# Recognition of a Loop-Rich Site on an ABC Transporter

A surface of loops and short strands poses an awkward chemical problem. Its charged side chains and exposed backbone groups are already satisfied by water, and a partner must replace whatever water it removes while also fitting the nonpolar patches in between. The target here, an ABC transporter protein from Sphingomonadaceae (possibly a single domain), presented such a surface to a 71-residue helical minibinder.

Target sequence: MTAKFATLLARTALIGAASLSLAGCISFGPKPPPTLMSLHAITPVAAGAVRTSDDAHAVNVMMPSAPPTLVTQRVMVQAGPNSIAYLKDALWAATPAVLMRGLLAETIEAKTGRFVPETRFTGIQPDLRLSGSLVAFGLDGPGKAVIVTYDGNIARSGSDRIETRRFTARVPVSSEEPQIVGMALDQAANQVAGEVADWIGSH

Starting binder sequence: DPKYETEEQVEEEHERNKREVEEYYKAKVAELKRRGGDYAEMIRKLKEYLDEYKKTDNVEYREAFLKLAAQ

Predicted structure:
Amino acid sequence: MTAKFATLLARTALIGAASLSLAGCISFGPKPPPTLMSLHAITPVAAGAVRTSDDAHAVNVMMPSAPPTLVTQRVMVQAGPNSIAYLKDALWAATPAVLMRGLLAETIEAKTGRFVPETRFTGIQPDLRLSGSLVAFGLDGPGKAVIVTYDGNIARSGSDRIETRRFTARVPVSSEEPQIVGMALDQAANQVAGEVADWIGSH
Amino acid sequence: DPKYETEEQVEEEHERNKREVEEYYKAKVAELKRRGGDYAEMIRKLKEYLDEYKKTDNVEYREAFLKLAAQ
């Protein structure tokens, strides 16, 4: 009885699942996008560490500003001197500014030991603030390389001085396939994030 | 270049994708009403994800919508 019941239920479930799948395909529902790309810290925060912090041992990493051409989940391409395009079939999991802020935050925390609160955290007021602009984040088509350029500003509470620095990384690509371009941008972004973390660490 | 899209082509694709998700929302709501039962919370969440997707063009809201709708 139980084995025959299980066989009948399995057959009914398979028929039901097939029918639902066909109905879903016929409904003209939106197709899921292909695999989304992201940035991954080459210098991650180690698991298991327990740390405490305060205003003097934290840094506030602001969301970078970006030009309109980078306010997208598409990969921007400099197709020529005066020509902007976007790489077909390549999508970021978030906008470049959001991904870059996350990479900066993790890399700074890992390399400097400073706590980097989330953008809406209100538990402490870090003495140090990193703000900046994502100037470039894409493919140089003619140059066969990707470029990441970040302009950073460091300010400290109680000071009217601002220290600024431009960071740039250029990584050659063997082709313009989305995976190759995405991996190269991840590498270039990590080079910039590492240099920004070193810059923060000297403060 | 066959690997590149213009800004106009990207915008057309964004608008097409929004229309597709909205049409899927309408179809899913109709399906849920035919099933009977209480789907009010699911419909509310689907509408929230749809509205955020239309406002922001953020693919994460499209993904959240599709995952919820598949349940």

All structures and outcomes below were computed predictions, and none was measured experimentally.

In the starting model, the binder's N-terminal loop ran alongside target Tyr86 to Lys88. Its first helix reached from target Arg74 to Pro30, and its third helix lay against target Pro33 and Gln73. Each trial altered the best design so far, called the current lead, and was compared with it.

## Trial 1: Glu5Gln and Glu63Val

With Glu5Gln and Glu63Val, predicted affinity increased. In the N-terminal loop, Gln5 exchanged a salt bridge to target Arg74 for a hydrogen bond and kept its backbone pairing with target Tyr86. On helix 3, Val63 rested on target Pro33 as glutamate had, plausibly a better match for that nonpolar ring. Binder Asn58 also gained a hydrogen bond to target Gln73. Neither substitution was tested alone, and both were carried forward.

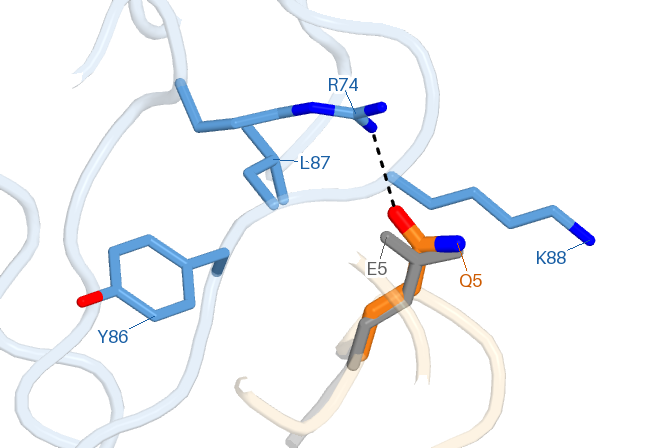
Glu5Gln is shown with target Arg74, Tyr86 and Lys88, with the old side chain gray, the new one orange and target residues blue. Dashes in these pictures mark polar contacts in a single prediction; the text goes by what most predictions agree on, which may be fewer bonds.

## Trial 2: Asp1Leu and Ala27Leu

Asp1Leu with Ala27Leu left predicted affinity about the same. Leu1 removed a negative charge near target Glu176 but found no lasting contact, while Leu27 on helix 1 lay against target Ile26, as alanine already had. Neither was kept.

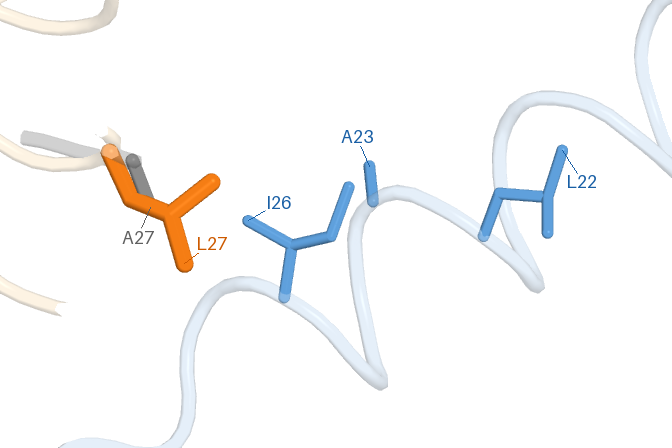
Ala27Leu is shown with target Leu22, Ala23 and Ile26.

## Trial 3: Lys28Ala and Glu31Tyr

The Lys28Ala and Glu31Tyr variant roughly matched the current lead in silico and was set aside. Both helix 1 positions lost touch with target Ile26, and Tyr31 only grazed target Leu22. This edge of the interface appeared to contribute little.

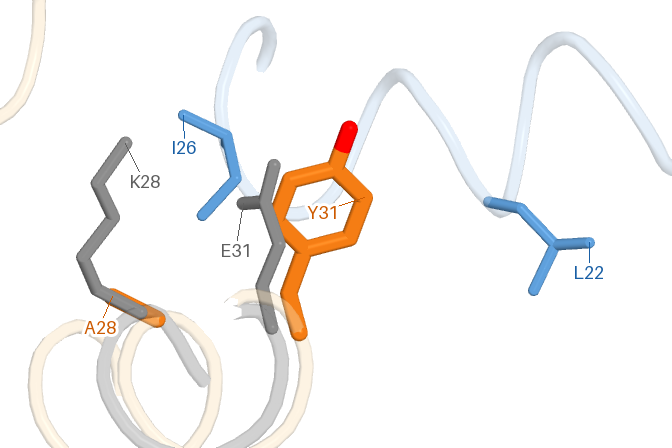
Glu31Tyr and Lys28Ala appear with target Leu22 and Ile26.

## Trial 4: Arg62Val and Val63Tyr

Arg62Val with Val63Tyr was computed to be unfavorable. Both helix 3 residues still met target Pro33, and Tyr63 added hydrogen bonding to the backbone of target Pro33 and Pro34. However, binder Asn58 and Val59 lost their hydrogen bonds to target Gln73, and binder Glu20 left target Pro30. These losses may have outweighed the local gain, and the pair was dropped.

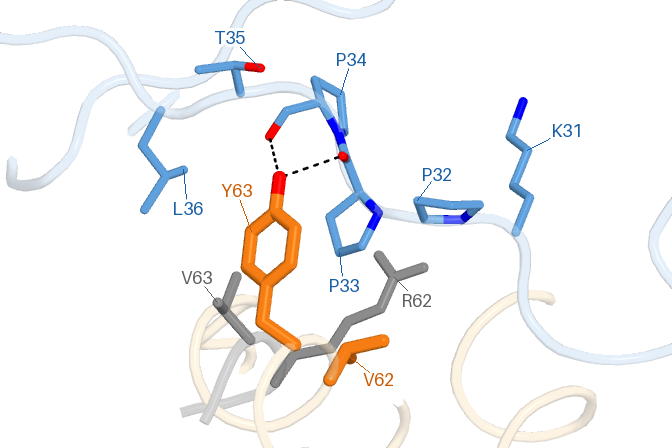
Val63Tyr and Arg62Val are drawn with the target segment from Lys31 to Leu36.

## Trial 5: Tyr24Ile and Val59Tyr

Predicted affinity hardly moved with Tyr24Ile and Val59Tyr. Ile24 on helix 1 gave up the tyrosine's contacts with target Cys25, Ile26, Gly29 and Pro30. Tyr59 on helix 3 left target Pro33 and Leu36 but hydrogen-bonded to target Arg74. The binder shifted, bringing its Val63 onto target Pro34 and its Lys67 onto target Pro33, so gains may have offset losses. The current lead stood.

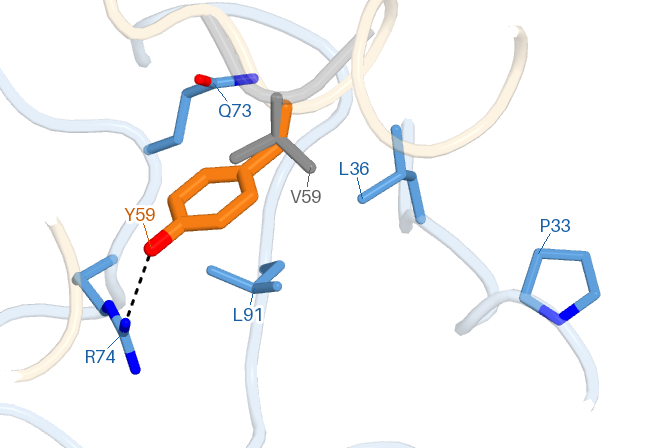
Val59Tyr is shown with target Pro33, Leu36, Gln73, Arg74 and Leu91.

## Trial 6: Asn58His and Val59Leu

The modelled interface deteriorated with Asn58His and Val59Leu. In the loop before helix 3, His58 merely brushed target Gln73, to which asparagine had hydrogen-bonded. Leu59 held target Gln73 and Leu91 but lost Pro33 and Leu36, and binder Glu20 slipped off target Pro30. The missing hydrogen bond was one plausible cause, and neither substitution was retained.

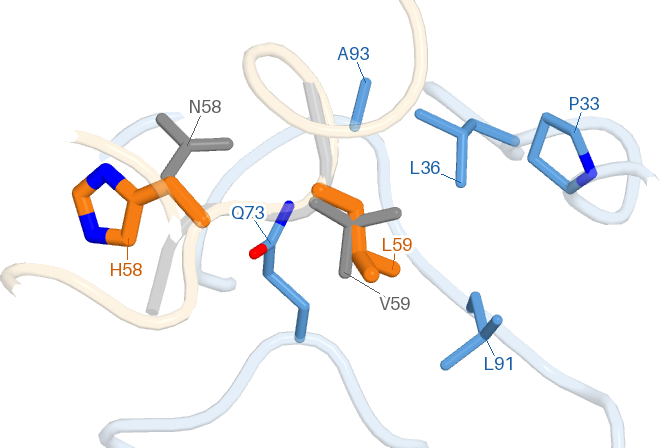
Val59Leu and Asn58His appear with target Pro33, Leu36, Gln73 and Leu91.

## Trial 7: Tyr4Ile and Ala27Leu

Tyr4Ile with Ala27Leu underperformed in silico and was discarded. Binder Tyr4 had nestled among target Val77, Ala79, Ala85 and Leu87 while hydrogen-bonding to target Glu176. Isoleucine lost that bond and no longer reached Ala79 or Leu87, and binder Leu27 made no stable contact. Since Ala27Leu had been tolerated in trial 2, the loss of tyrosine was the likelier cause.

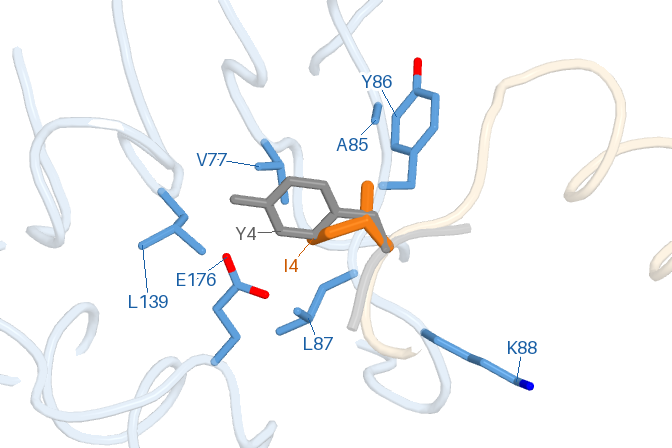
Tyr4Ile is shown with target Val77, Ala85, Leu87 and Glu176.

## Trial 8: Glu20Leu and Glu31Asn

The Glu20Leu and Glu31Asn variant was expected to be a much weaker binder and was not kept. The original helix 1 glutamates had touched target Pro30 and Ile26, respectively. The variant could not be placed reliably on the target, leaving no new contacts to interpret. The earlier tolerance of tyrosine at binder position 31 pointed tentatively to Glu20Leu.

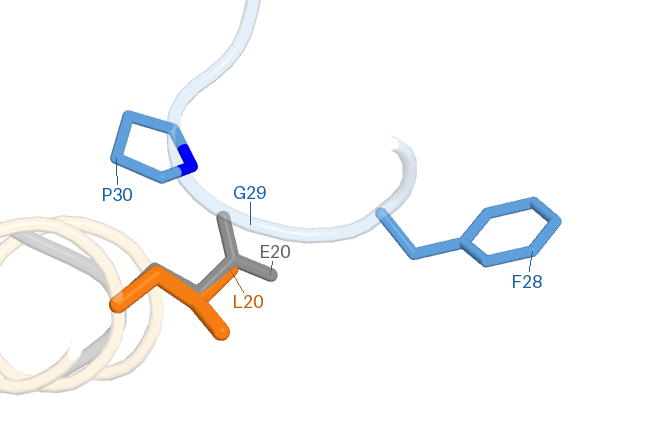
Glu20Leu is drawn with target Phe28, Gly29 and Pro30.

## Trial 9: Lys3Tyr and Glu13Tyr

Predicted affinity decreased sharply with Lys3Tyr and Glu13Tyr, and no dependable bound arrangement emerged. Binder Lys3 had formed a salt bridge with target Glu177, and binder Glu13 another with target Arg74. Neutral tyrosine could reproduce neither, which may explain the result, although the two effects were not separated. Both were rejected.

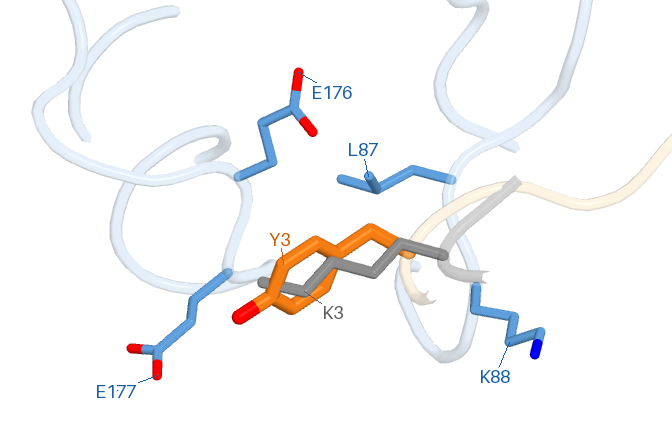
Lys3Tyr appears with target Leu87, Lys88, Glu176 and Glu177.

## Trial 10: Tyr4Met and Tyr24Phe

Tyr4Met with Tyr24Phe was computed to be unfavorable. Met4 still touched target Val77, Leu87 and Glu176, but lost Ala79, Ala85 and the hydrogen bond. Phe24 kept target Gly29 and Pro30 while releasing Cys25 and Ile26. Thinner packing at either site could have been responsible, and both tyrosines stayed.

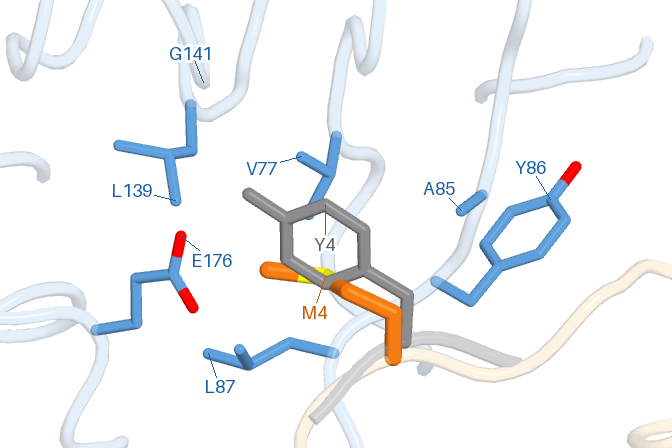
Tyr4Met is shown with target Val77, Ala85, Leu87 and Glu176.

## Trial 11: Tyr4His and Glu31Leu

The Tyr4His and Glu31Leu variant was expected to bind about as well as the current lead, which remained in place. His4 covered target Val77 and Ala85 and, unlike isoleucine or methionine, preserved the hydrogen bond to target Glu176. An aromatic ring with a donor group therefore seemed to suit this position. Binder Leu31 lost contact with target Ile26 at no evident cost.

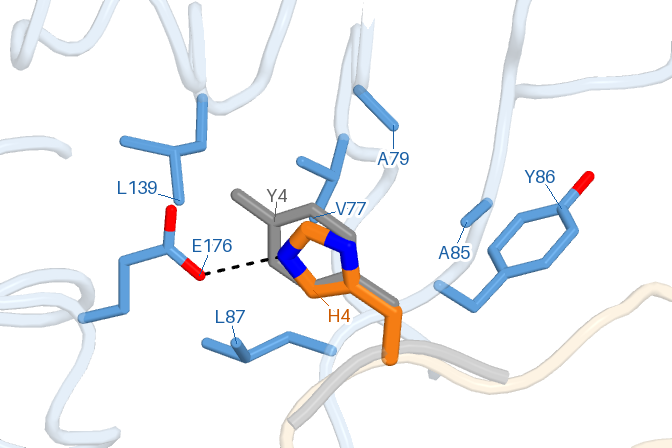
Tyr4His is drawn with target Val77, Ala79, Ala85, Leu87 and Glu176.

## Trial 12: Tyr4Glu and Lys28Val

Tyr4Glu with Lys28Val underperformed severely in silico, gave no trustworthy model of the complex and was dropped. Binder Lys28 had only skimmed target Ile26, and alanine had been tolerated there. Suspicion thus fell on Glu4, which would put a carboxylate on a largely nonpolar patch beside the like charge of target Glu176.

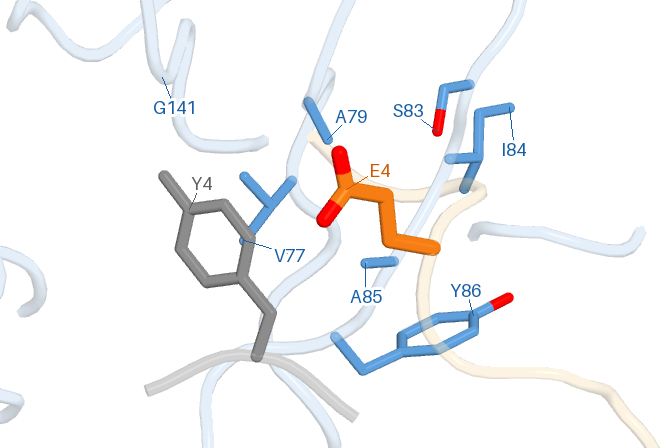
Tyr4Glu, overlaid on the earlier design's pose, appears with target Val77, Ala79, Ala85 and Tyr86.

## Trial 13: Val21Leu and Ala69Val

With Val21Leu and Ala69Val, the modelled interface improved greatly. Val69 on helix 3 reached target Pro30, where alanine had made no regular contact, while Leu21 on helix 1 lost valine's faint contact with that proline. Binder Glu20 moved from target Pro30 into a salt bridge with target Lys31, and binder Tyr24 hydrogen-bonded to that lysine's backbone. Binder Val63 also gained target Pro34.

The larger side chains may have reseated the helices around the target's proline-rich loop, though their separate shares were unknown. Both entered the current lead.

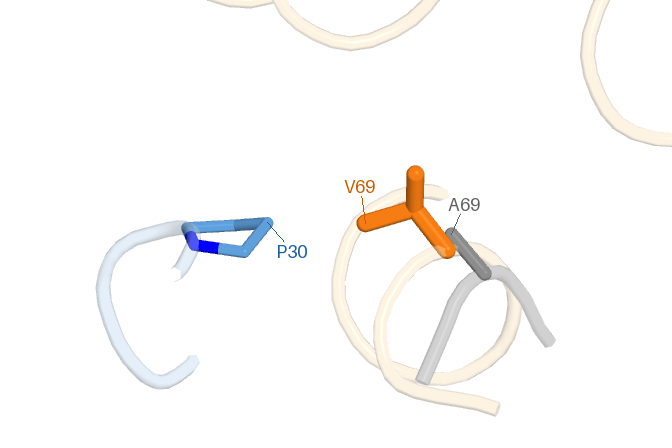
Ala69Val is shown with target Pro30.

## Trial 14: Glu60Asp and Leu66Met

Glu60Asp with Leu66Met, both on helix 3, was computed to be strongly unfavorable. The shorter Asp60 left target Ala93 and hydrogen-bonded to target Gln73, which lost its bond to binder Asn58. Met66 kept target Pro33 and added Lys31. These modest changes did not readily explain so large a decline. Neither substitution was adopted.

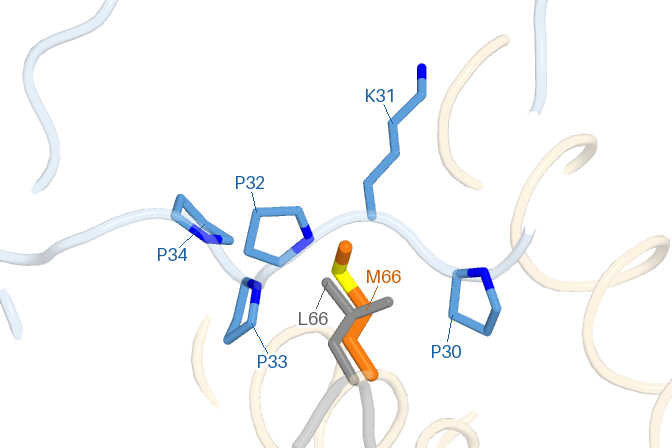
Leu66Met appears with the target segment from Pro30 to Pro34.

## Trial 15: Glu20Arg and Glu60Asp

Glu20Arg with Glu60Asp brought a large decrease in predicted affinity, and the pair was discarded. Arg20 replaced the salt bridge to target Lys31 with a clash of positive charges, and binder Tyr24 lost its bond to that lysine's backbone. Asp60 again traded target Ala93 for Gln73. Repulsion was a reasonable explanation, but aspartate had now featured in two steep declines and could also have contributed.

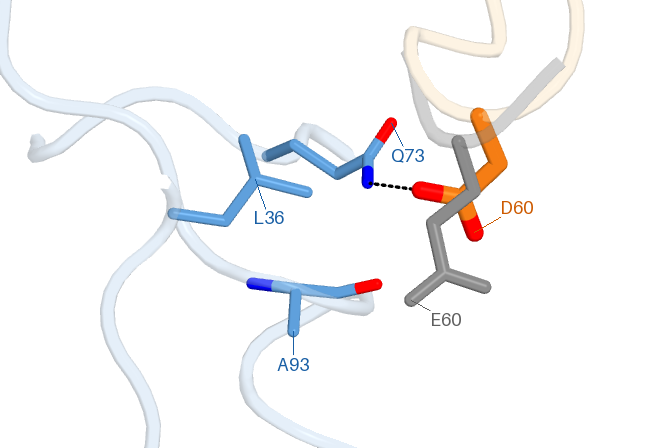
Glu60Asp is drawn with target Leu36, Gln73 and Ala93.

## Trial 16: His14Glu and Glu60Gln

The His14Glu and Glu60Gln variant outperformed the current lead in silico and replaced it. On helix 1, histidine had scarcely reached target Arg74, whereas Glu14 joined binder Glu13 in forming a salt bridge to it. Gln60 turned simple contact with target Ala93 into a hydrogen bond to its backbone, offering glutamate's reach with an amide that can donate. Either change, or both, could have produced the gain.

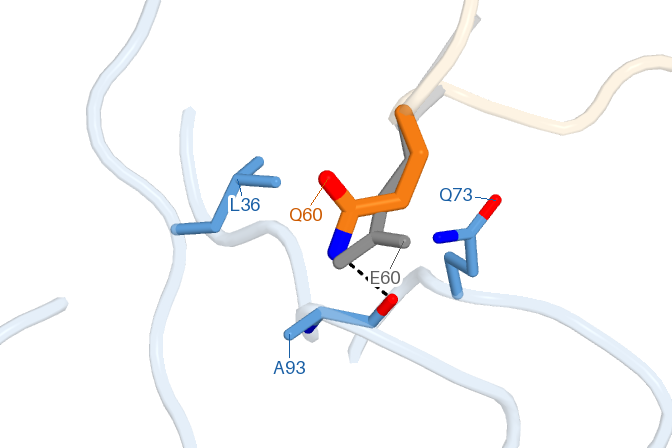
Glu60Gln is shown with target Leu36, Gln73 and Ala93.

## Trial 17: Arg62Tyr and Lys67Arg

Arg62Tyr with Lys67Arg was computed to be roughly neutral. On helix 3, Tyr62 sat more fully against target Pro34 than arginine had, and Arg67 met target Pro33 as lysine had. The added packing brought no evident benefit, and the pair was not kept.

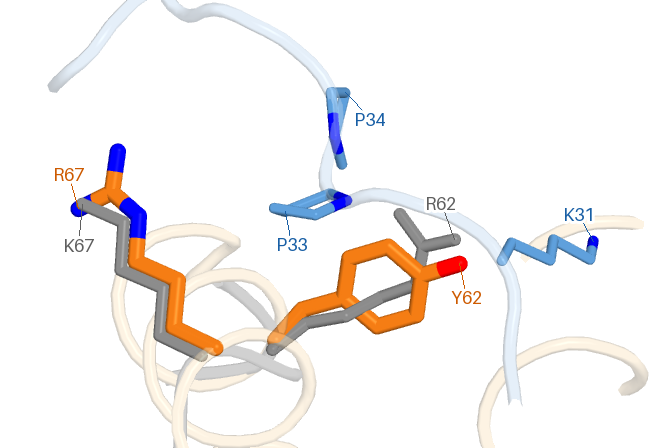
Arg62Tyr and Lys67Arg appear with target Lys31, Pro33 and Pro34.

## Trial 18: Glu7Val and Asp57Glu

Predicted affinity was essentially unchanged by Glu7Val and Asp57Glu. Before and after substitution, position 7 on helix 1 only grazed target Tyr86, as loop position 57 did target Gln73. Both seemed peripheral, and the current lead was retained.

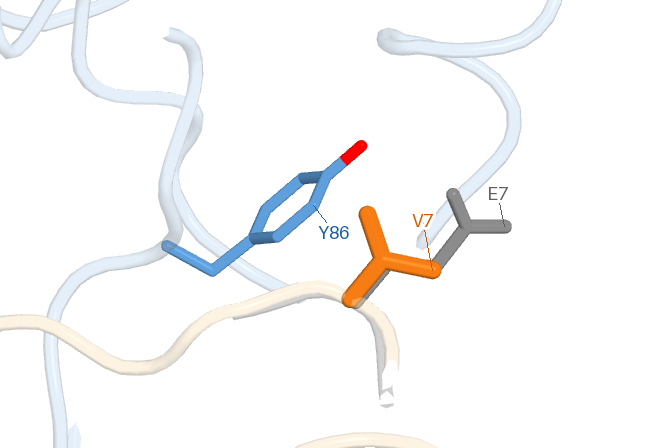
Glu7Val is drawn with target Tyr86.

## What the target asks of a binder

The best design overall came from trial 16 and was expected to be a far stronger binder than the start. It carried Glu5Gln, His14Glu, Val21Leu, Glu60Gln, Glu63Val and Ala69Val.

Final binder sequence: DPKYQTEEQVEEEEERNKRELEEYYKAKVAELKRRGGDYAEMIRKLKEYLDEYKKTDNVQYRVAFLKLVAQ

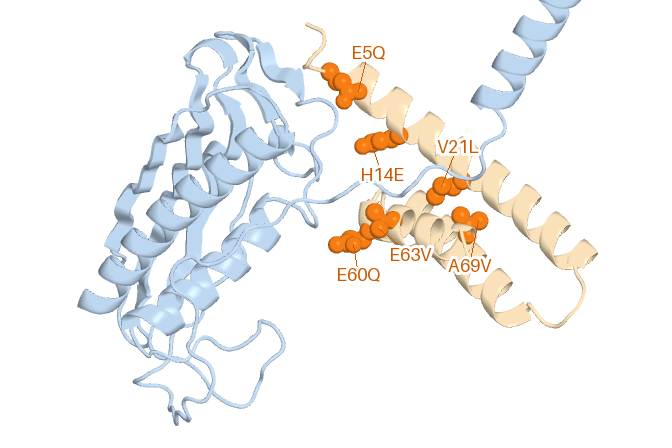
The final complex is shown with the target pale blue, the binder pale orange and the side chains that differ from the start as orange spheres.

Because substitutions came in pairs, preferences at single positions remained inferences. Along the target's strands, the predictions favored a hydrogen-bonding aromatic ring at binder position 4, flanked by backbone pairing from Lys3 and Gln5. Around target Arg74, they favored glutamates at binder positions 13 and 14, supported by packing from Val10.

At the target's proline-rich loop, the favored binder placed nonpolar Val63, Leu66 and Val69 against the prolines, with Leu21 in support. It met target Lys31 with an acid at position 20 and a tyrosine at position 24. Near target Gln73 and Ala93, it offered amides at positions 58 and 60, on either side of Val59.

The predictions were largely indifferent to the changes tried at binder positions 1, 7 and 57. They disfavored variants with a nonaromatic residue at position 4, especially an acid, and those with leucine or arginine at 20 or aspartate at 60. They also argued against replacing both Lys3 and Glu13 with tyrosine, and against changes that cost binder Asn58 its hydrogen bond to target Gln73.